# Mutating a minibinder against oligoketide cyclase

The target is oligoketide cyclase from Parvularculaceae.

Target sequence: MGHHQERTFVPFTPTQMFDLVAAVEDYPRFIPWIEALRVKERKAEHLVADMIVKYTIFRESFRSRVALDRPNMAIDVDYIRGPLKSLSNHWRFEKEPNGCTIDFCIDFEFKNPLLQTVANQLIDKAFRRLSSAFTDEAHRRYQPIAATASKTA

Starting binder: MFFFLILFIAEYAEQEESESESEEEKKLRKLARKAIKDYMKNYGEGKKAVKEFEREEKAGKVVYRRPQ

A model of the two together, with the target as the first chain:
Amino acid sequence: MGHHQERTFVPFTPTQMFDLVAAVEDYPRFIPWIEALRVKERKAEHLVADMIVKYTIFRESFRSRVALDRPNMAIDVDYIRGPLKSLSNHWRFEKEPNGCTIDFCIDFEFKNPLLQTVANQLIDKAFRRLSSAFTDEAHRRYQPIAATASKTA
Amino acid sequence: MFFFLILFIAEYAEQEESESESEEEKKLRKLARKAIKDYMKNYGEGKKAVKEFEREEKAGKVVYRRPQ
């Protein structure tokens, strides 16, 4: 059983970061491995999406169920299909005076013990890669709170 | 989204070793190659799922794709 938790500060509001993570239709534009995505179902409180991911000859279609809880600034993802035995991940967006703390938690279990061992040792690097993709997109999409607080010169 | 982890491992496994890598990094990369090879033994289900996705796209379902 693998587990990873991380808290990351970003200079954007909880609502902005919630919206960024929830807008899965935009993922192919800024997340490197995602080739294509289709929303199978979208309701106020959840969505189901299929996505094709690609690296070299390796292509896979993944299906995820995403629970959207805007009142609590929370997103919970359950993995329906793929190489894993089980997966859940949880996003919490906590308000800070000058931004947002993103509290991310993931639990994962591979059927293959060798994949589990490698994944446990690479999860930190993998998360940093994912976090960078979202942070970079946030900077392209939004103004940082410090910049929008009139510190222009 | 956790689906990045298996792709990240595949990417890591295929990277070339460098002169500056530690022995620990070299060992982990070799282990990652072995893990991905073992995963690929059952890759056929992945191919089916991708074909299903592409068939639905040809049938006119809305798809969001990575831009060129």

All structures and binding effects here are computed by a model rather than measured.

## Leu7→Ala + Leu31→Ala + Ala35→Val

Problem: What does resizing these hydrophobic side chains in binder helices 1 and 2 do?

Solution: The mutant ranks about the same, so the starting design remains the baseline. Ala7 keeps target Trp33 but loses Val53, Lys54 and Tyr55, while Ala31 only grazes the target. New packing by binder Phe2 may compensate.

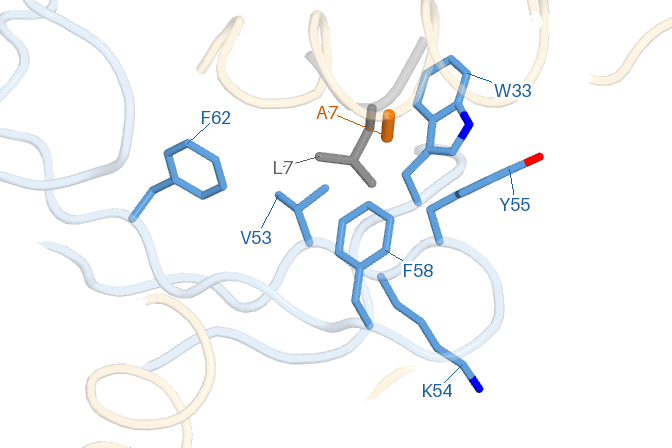
Leu7→Ala, with the old side chain gray, the new one orange, and target residues including Trp33 and Tyr55 blue. Dashes in these pictures mark polar contacts in a single prediction; the description keeps to bonds found in a majority of the models.

## Glu14→Asp + Ala49→Glu + Phe53→Ile

Problem: How do a shorter acid in helix 1 and two helix 3 substitutions fare?

Solution: Predicted binding hardly changes, and the baseline stays. Ile53 loses target Ala36, Leu37 and Arg38, perhaps offset by Asp14 hydrogen bonding to target Tyr55 and Glu49 reaching target Arg81.

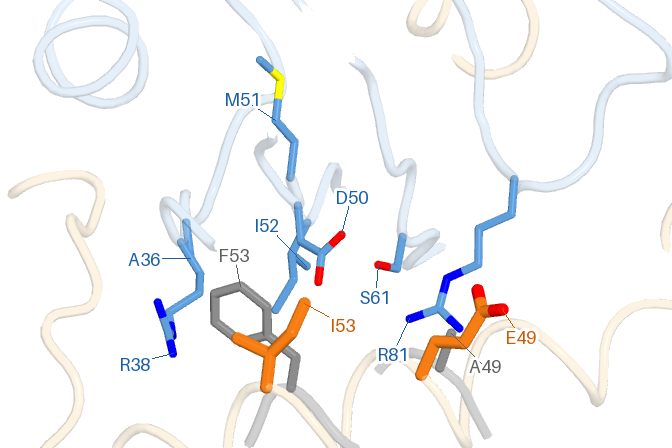
Phe53→Ile and Ala49→Glu, with target Arg38, Ile52 and Arg81.

## Ile9→Arg + Glu11→Met + Tyr39→Val

Problem: What follows from changing helix 1's charges and removing a helix 2 ring?

Solution: The mutant underperforms in silico and is dropped. The pose shifts: Ile9 lay against target Val118 and Ala119, whereas Arg9 sits near like-charged target Arg129. That hydrophobic patch probably suits a charge poorly. Val39 also loses the hydrogen bond to target Glu60.

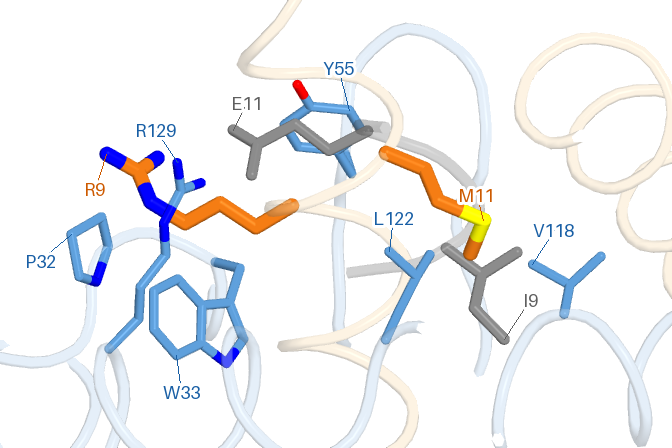
Ile9→Arg and Glu11→Met, with target Trp33, Val118 and Arg129, the old binder superimposed on the new pose.

## Phe4→Arg + Phe8→Met + Glu11→Ala

Problem: What happens when helix 1 exchanges two rings and an acid?

Solution: This is expected to hurt, so the baseline stands. Arg4 has no stable partner, whereas Phe4 nestled among target Ile31, Trp33, Ile34 and Leu130. Met8 retains only target Ala126. Lost hydrophobic packing is a likely cause.

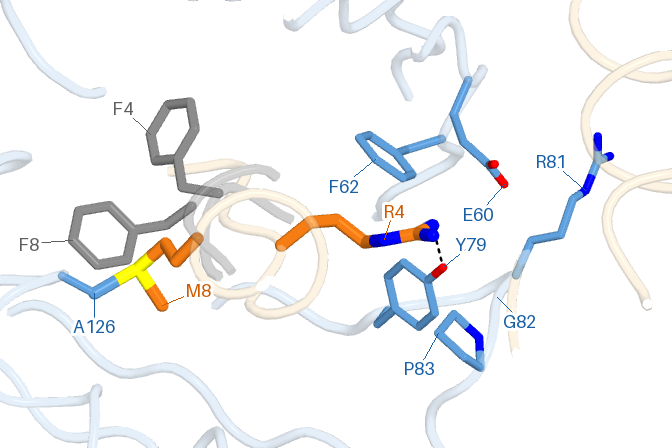
Phe4→Arg and Phe8→Met, with target Glu60, Phe62 and Ala126.

## Phe3→Asn + Leu28→Asn + Ala35→Phe

Problem: How do two amides and a new ring suit helices 1 and 2?

Solution: The calculation disfavors them, and none is kept. Asn3 loses target Val53, while Asn28 hydrogen bonds to target Gln121 but loses Leu122. Small polar groups probably cover these nonpolar surfaces poorly, though bulky Phe35 may contribute.

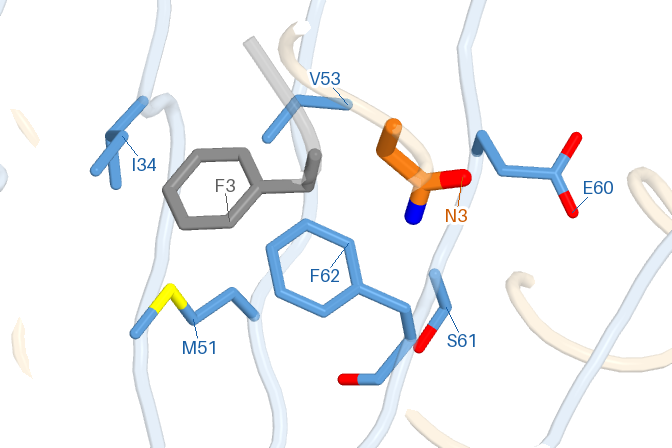
Phe3→Asn, with target Val53 and Phe62.

## Phe8→Ile + Ala32→Phe + Tyr43→His

Problem: What does redistributing rings across helices 1 and 2 and the following loop do?

Solution: The mutant ranks lower and is discarded. Ile8 no longer reaches target Leu122 or Lys125, and His43 swaps a hydrogen bond to target Arg59's backbone for one to Glu60. Phe32's added contact with target Leu115 apparently cannot compensate.

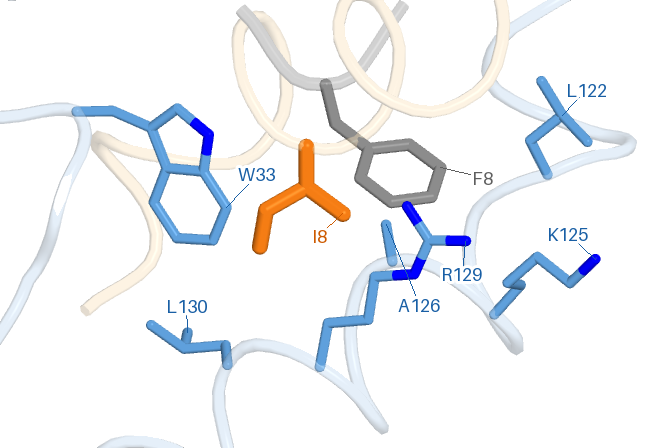
Phe8→Ile, with target Trp33, Leu122 and Lys125.

## Phe2→Arg + Glu11→Phe + Tyr12→Trp

Problem: How does helix 1 take an arginine and two bulkier side chains?

Solution: They are predicted to impair binding, so the baseline holds. Arg2 puts a charge against target Tyr79, Leu84 and Leu87, which is plausibly costly. Phe11 cannot keep the salt bridge to target Arg129, and Trp12 finds no new partner.

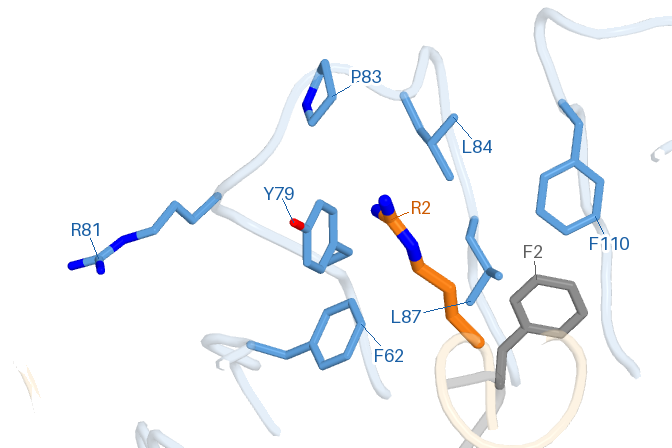
Phe2→Arg, with target Tyr79, Leu84 and Leu87.

## Phe2→Arg + Tyr12→Asp + Arg65→Phe

Problem: What if helix 1 gains charged residues while the tail loses one?

Solution: The mutant ranks far lower and is dropped. It cannot be placed reliably, so new contacts offer no explanation. Previously, Phe2 and Tyr12 touched target Leu87 and Leu122, and Arg65 paired with target Glu35.

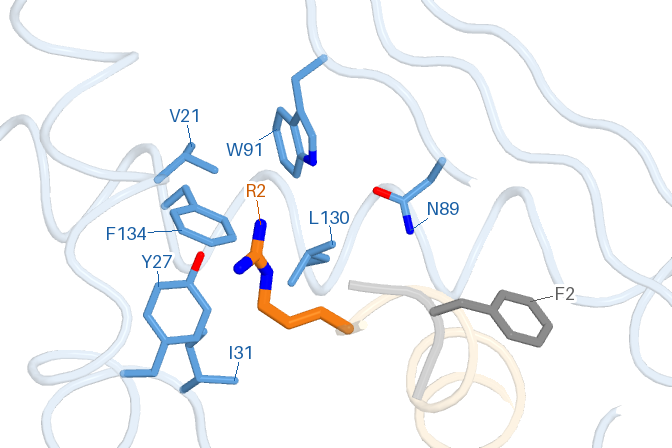
Phe2→Arg, with target Tyr27, Trp91 and Leu130, the mutant superimposed on the baseline's pose.

## Glu11→Leu + Gly46→Arg + Val62→Ile

Problem: How do these changes in helix 1, helix 3 and the tail compare?

Solution: They are about neutral in silico and are not kept. Leu11 loses the salt bridge to target Arg129, while Arg46 forms one with target Glu60, possibly an even trade. Position 62 stays peripheral.

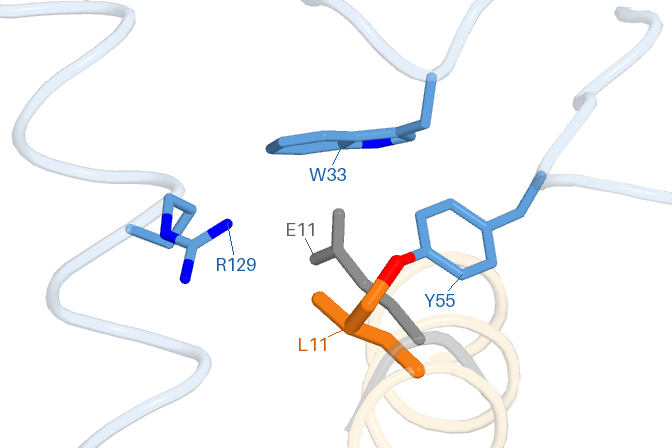
Glu11→Leu, with target Trp33, Tyr55 and Arg129.

## Tyr12→Met + Leu28→Gln + Tyr64→His

Problem: What comes of replacing two tyrosines and a helix 2 leucine?

Solution: The mutant underperforms in silico, leaving the baseline unchanged. Met12 still meets target Leu122, but Gln28 withdraws from the patch around target Val118. In the tail, His64 loses the backbone hydrogen bond with target Leu37. Either loss could matter.

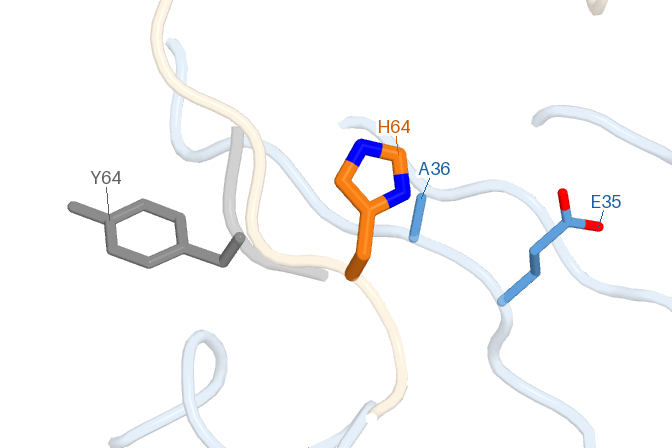
Tyr64→His, with target Glu35 and Ala36, the old binder superimposed on the new pose.

## Asp38→Glu + Phe53→Val + Tyr64→Val

Problem: How does a longer helix 2 acid combine with valines in helix 3 and the tail?

Solution: The ranking barely moves, and the baseline stays. Val53 keeps only target Asp50 and Ile52, but Glu38 hydrogen bonds to target Asn112. Val64 preserves the backbone bond with target Leu37, which evidently needs no ring.

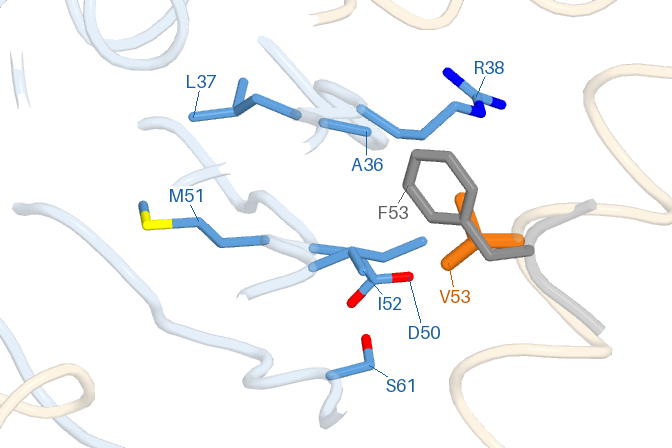
Phe53→Val, with target Arg38, Asp50 and Ile52.

## Leu7→Met + Phe53→Val + Arg66→Ser

Problem: What if Val53 instead accompanies a helix 1 methionine and a tail serine?

Solution: The calculation shows no clear preference, so nothing carries forward. Flexible Met7 extends to target Phe58, Arg59 and Glu60, perhaps balancing Val53's reduced packing. Ser66 keeps the backbone bond with target Glu35.

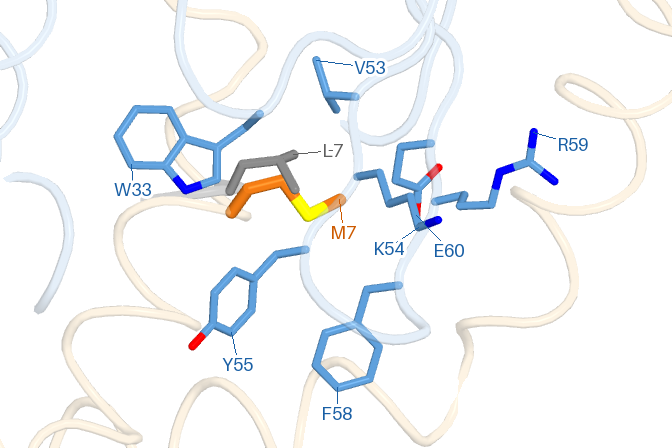
Leu7→Met, with target Trp33, Phe58 and Glu60.

## Leu7→Val + Ala49→Leu + Tyr64→Val

Problem: What does trimming helix 1 and tail side chains while enlarging one in helix 3 do?

Solution: The mutant outperforms in silico and becomes the baseline. Leu49 reaches target Arg81 and Gly82, where alanine only brushed Ser61. Val7 keeps leucine's partners, and Val64 keeps its backbone bond. Leu49's added packing may help, but its effect is not isolated.

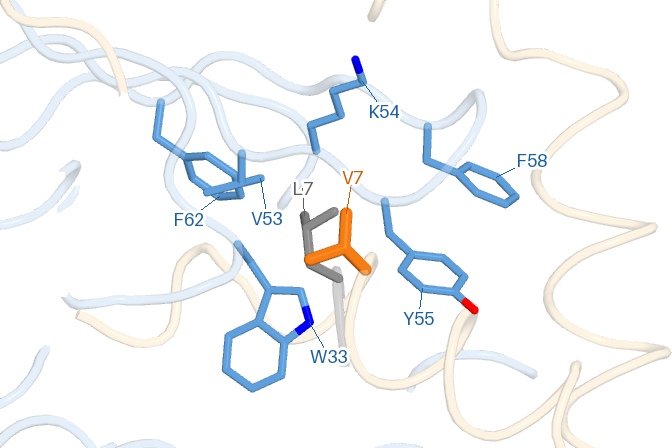
Leu7→Val, with target Trp33, Val53 and Tyr55.

## Phe8→Tyr + Tyr43→Asp + Lys47→Arg

Problem: How do a helix 1 hydroxyl, a loop acid and a helix 3 arginine fare?

Solution: They are predicted to improve binding and join the baseline. Tyr8 preserves the ring's contacts, and Arg47 forms a salt bridge with target Glu60, whereas lysine lacked a stable partner. Binder Glu45 also pairs with target Arg81. These gains may outweigh position 43's lost hydrogen bond.

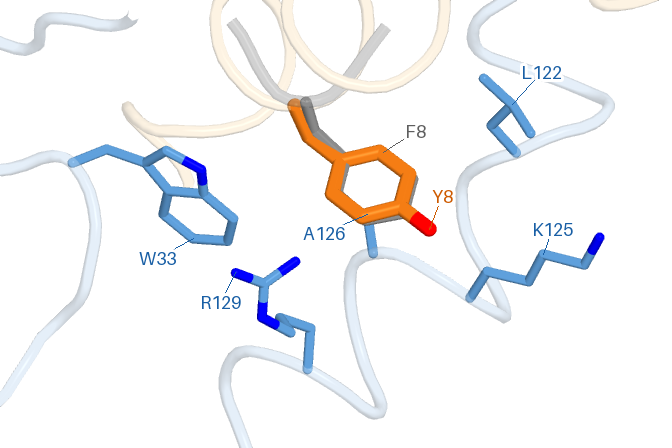
Phe8→Tyr, with target Trp33, Leu122 and Arg129.

## Glu11→Gln + Tyr39→Gln + Glu54→Ala

Problem: What follows from removing acids in helices 1 and 3 and a ring in helix 2?

Solution: The calculation strongly disfavors this mutant, so the baseline stands. Salt bridges to target Arg129 and Arg59 disappear. Gln39 still hydrogen bonds to target Glu60 but loses Phe58 and Pro83. Since Leu11 was tolerated in another combination, Glu11's loss may not explain everything.

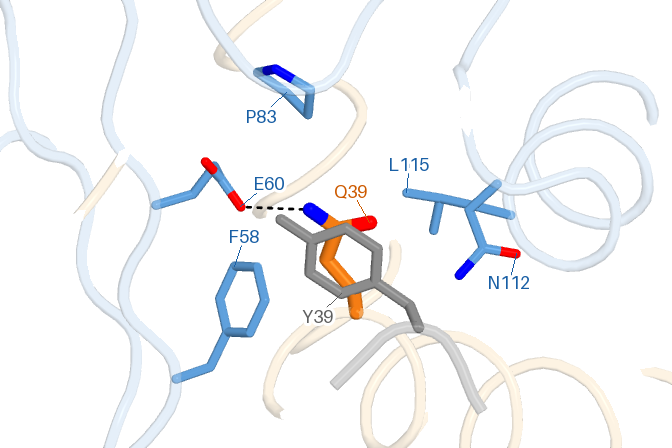
Tyr39→Gln, with target Phe58, Glu60 and Pro83.

## Tyr12→Phe + Tyr39→His + Glu56→Asp

Problem: What does one smaller, related side chain in each helix do?

Solution: The combination is expected to help and becomes the baseline. Phe12 keeps target Leu122, His39 keeps target Pro83 and the Glu60 hydrogen bond, and Asp56 keeps target Arg38 while losing Lys40. The shorter acid also avoids target Asp50, possibly easing repulsion.

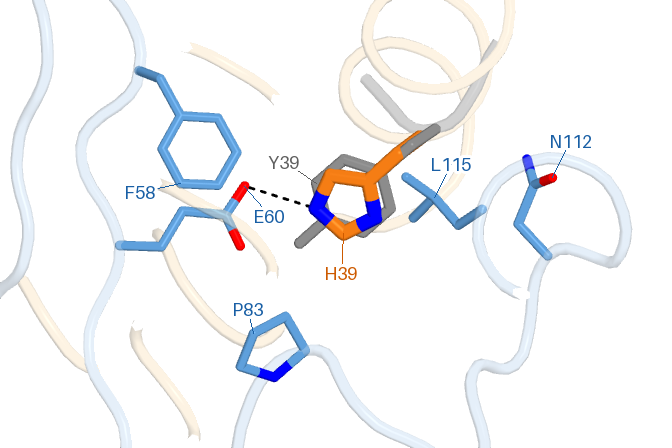
Tyr39→His, with target Glu60, Pro83 and Leu115.

## Ala10→Leu + Phe12→Ile + Glu14→Val

Problem: How does helix 1 respond to three branched hydrophobic residues?

Solution: The mutant ranks lower and is set aside. Leu10 gains target Tyr55 and Ile12 retains target Leu122, but Val14 loses the hydrogen bond to target Thr56. Beta-branched isoleucine and valine may also weaken the helix here.

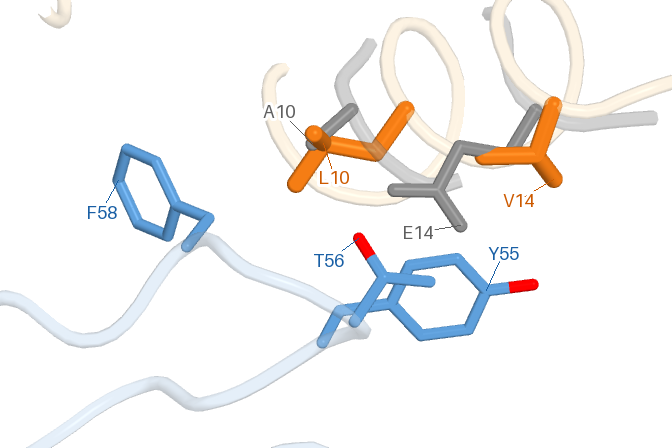
Ala10→Leu and Glu14→Val, with target Tyr55, Thr56 and Phe58.

## Phe12→Met + Glu14→Gly + Glu25→Gln

Problem: What if helix 1 gains flexible residues and helix 2 loses an acid?

Solution: Predicted binding weakens, and the baseline remains. Met12 still touches target Leu122, but Gly14 loses target Tyr55 and Thr56, and Gln25 loses the salt bridge to target Lys125. The missing acids are plausible causes.

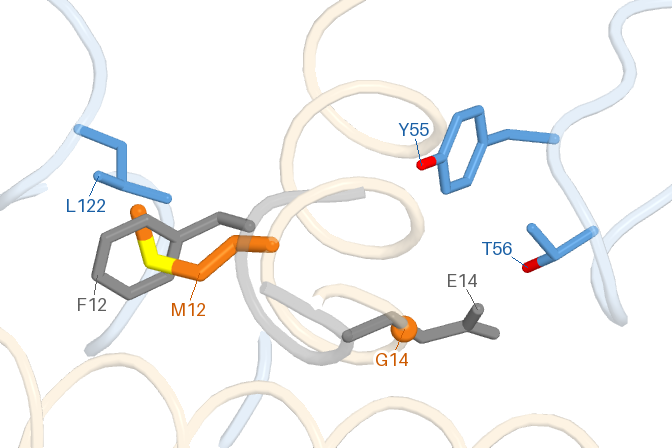
Glu14→Gly and Phe12→Met, with target Tyr55, Thr56 and Leu122.

## The resulting design

The best design ranks far above the start, with a confidently predicted interface. It carries Leu7→Val + Phe8→Tyr + Tyr12→Phe + Tyr39→His + Tyr43→Asp + Lys47→Arg + Ala49→Leu + Glu56→Asp + Tyr64→Val.

Final binder: MFFFLIVYIAEFAEQEESESESEEEKKLRKLARKAIKDHMKNDGEGRKLVKEFERDEKAGKVVVRRPQ

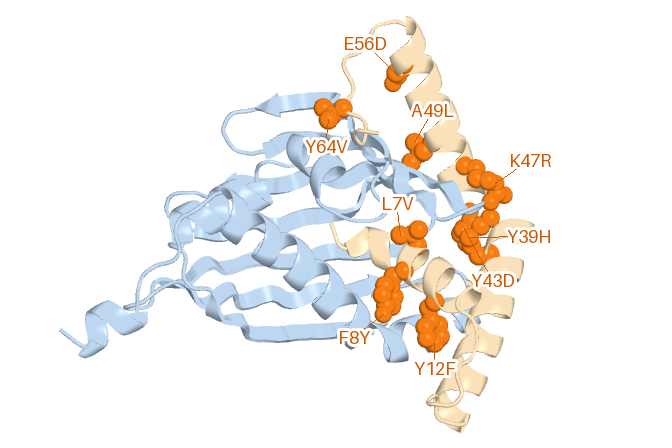
The final complex, with the target pale blue, the binder pale orange and mutated side chains as orange spheres.

Because mutations came in groups, preferences at single positions are inferences. The predictions favor a hydrophobic face on binder helix 1: phenylalanines at 2 to 4, aliphatic residues at 7 and 9, and phenylalanine or tyrosine at 8 and 12, beside target Leu122. They also favor leucines at binder positions 28 and 49, and a hydrogen-bonding ring at 39.

Around this core, they favor binder acids at 11, 14, 25, 54 and 56, arginine at 47 opposite target Glu60, and tail backbone bonds to target Glu35 and Leu37. Binder positions 7, 53 and 64 tolerate smaller hydrophobic residues. The predictions argue against arginine at 2, 4 or 9, amides at 3 or 28, and removing the rings at 8, 12 or 39.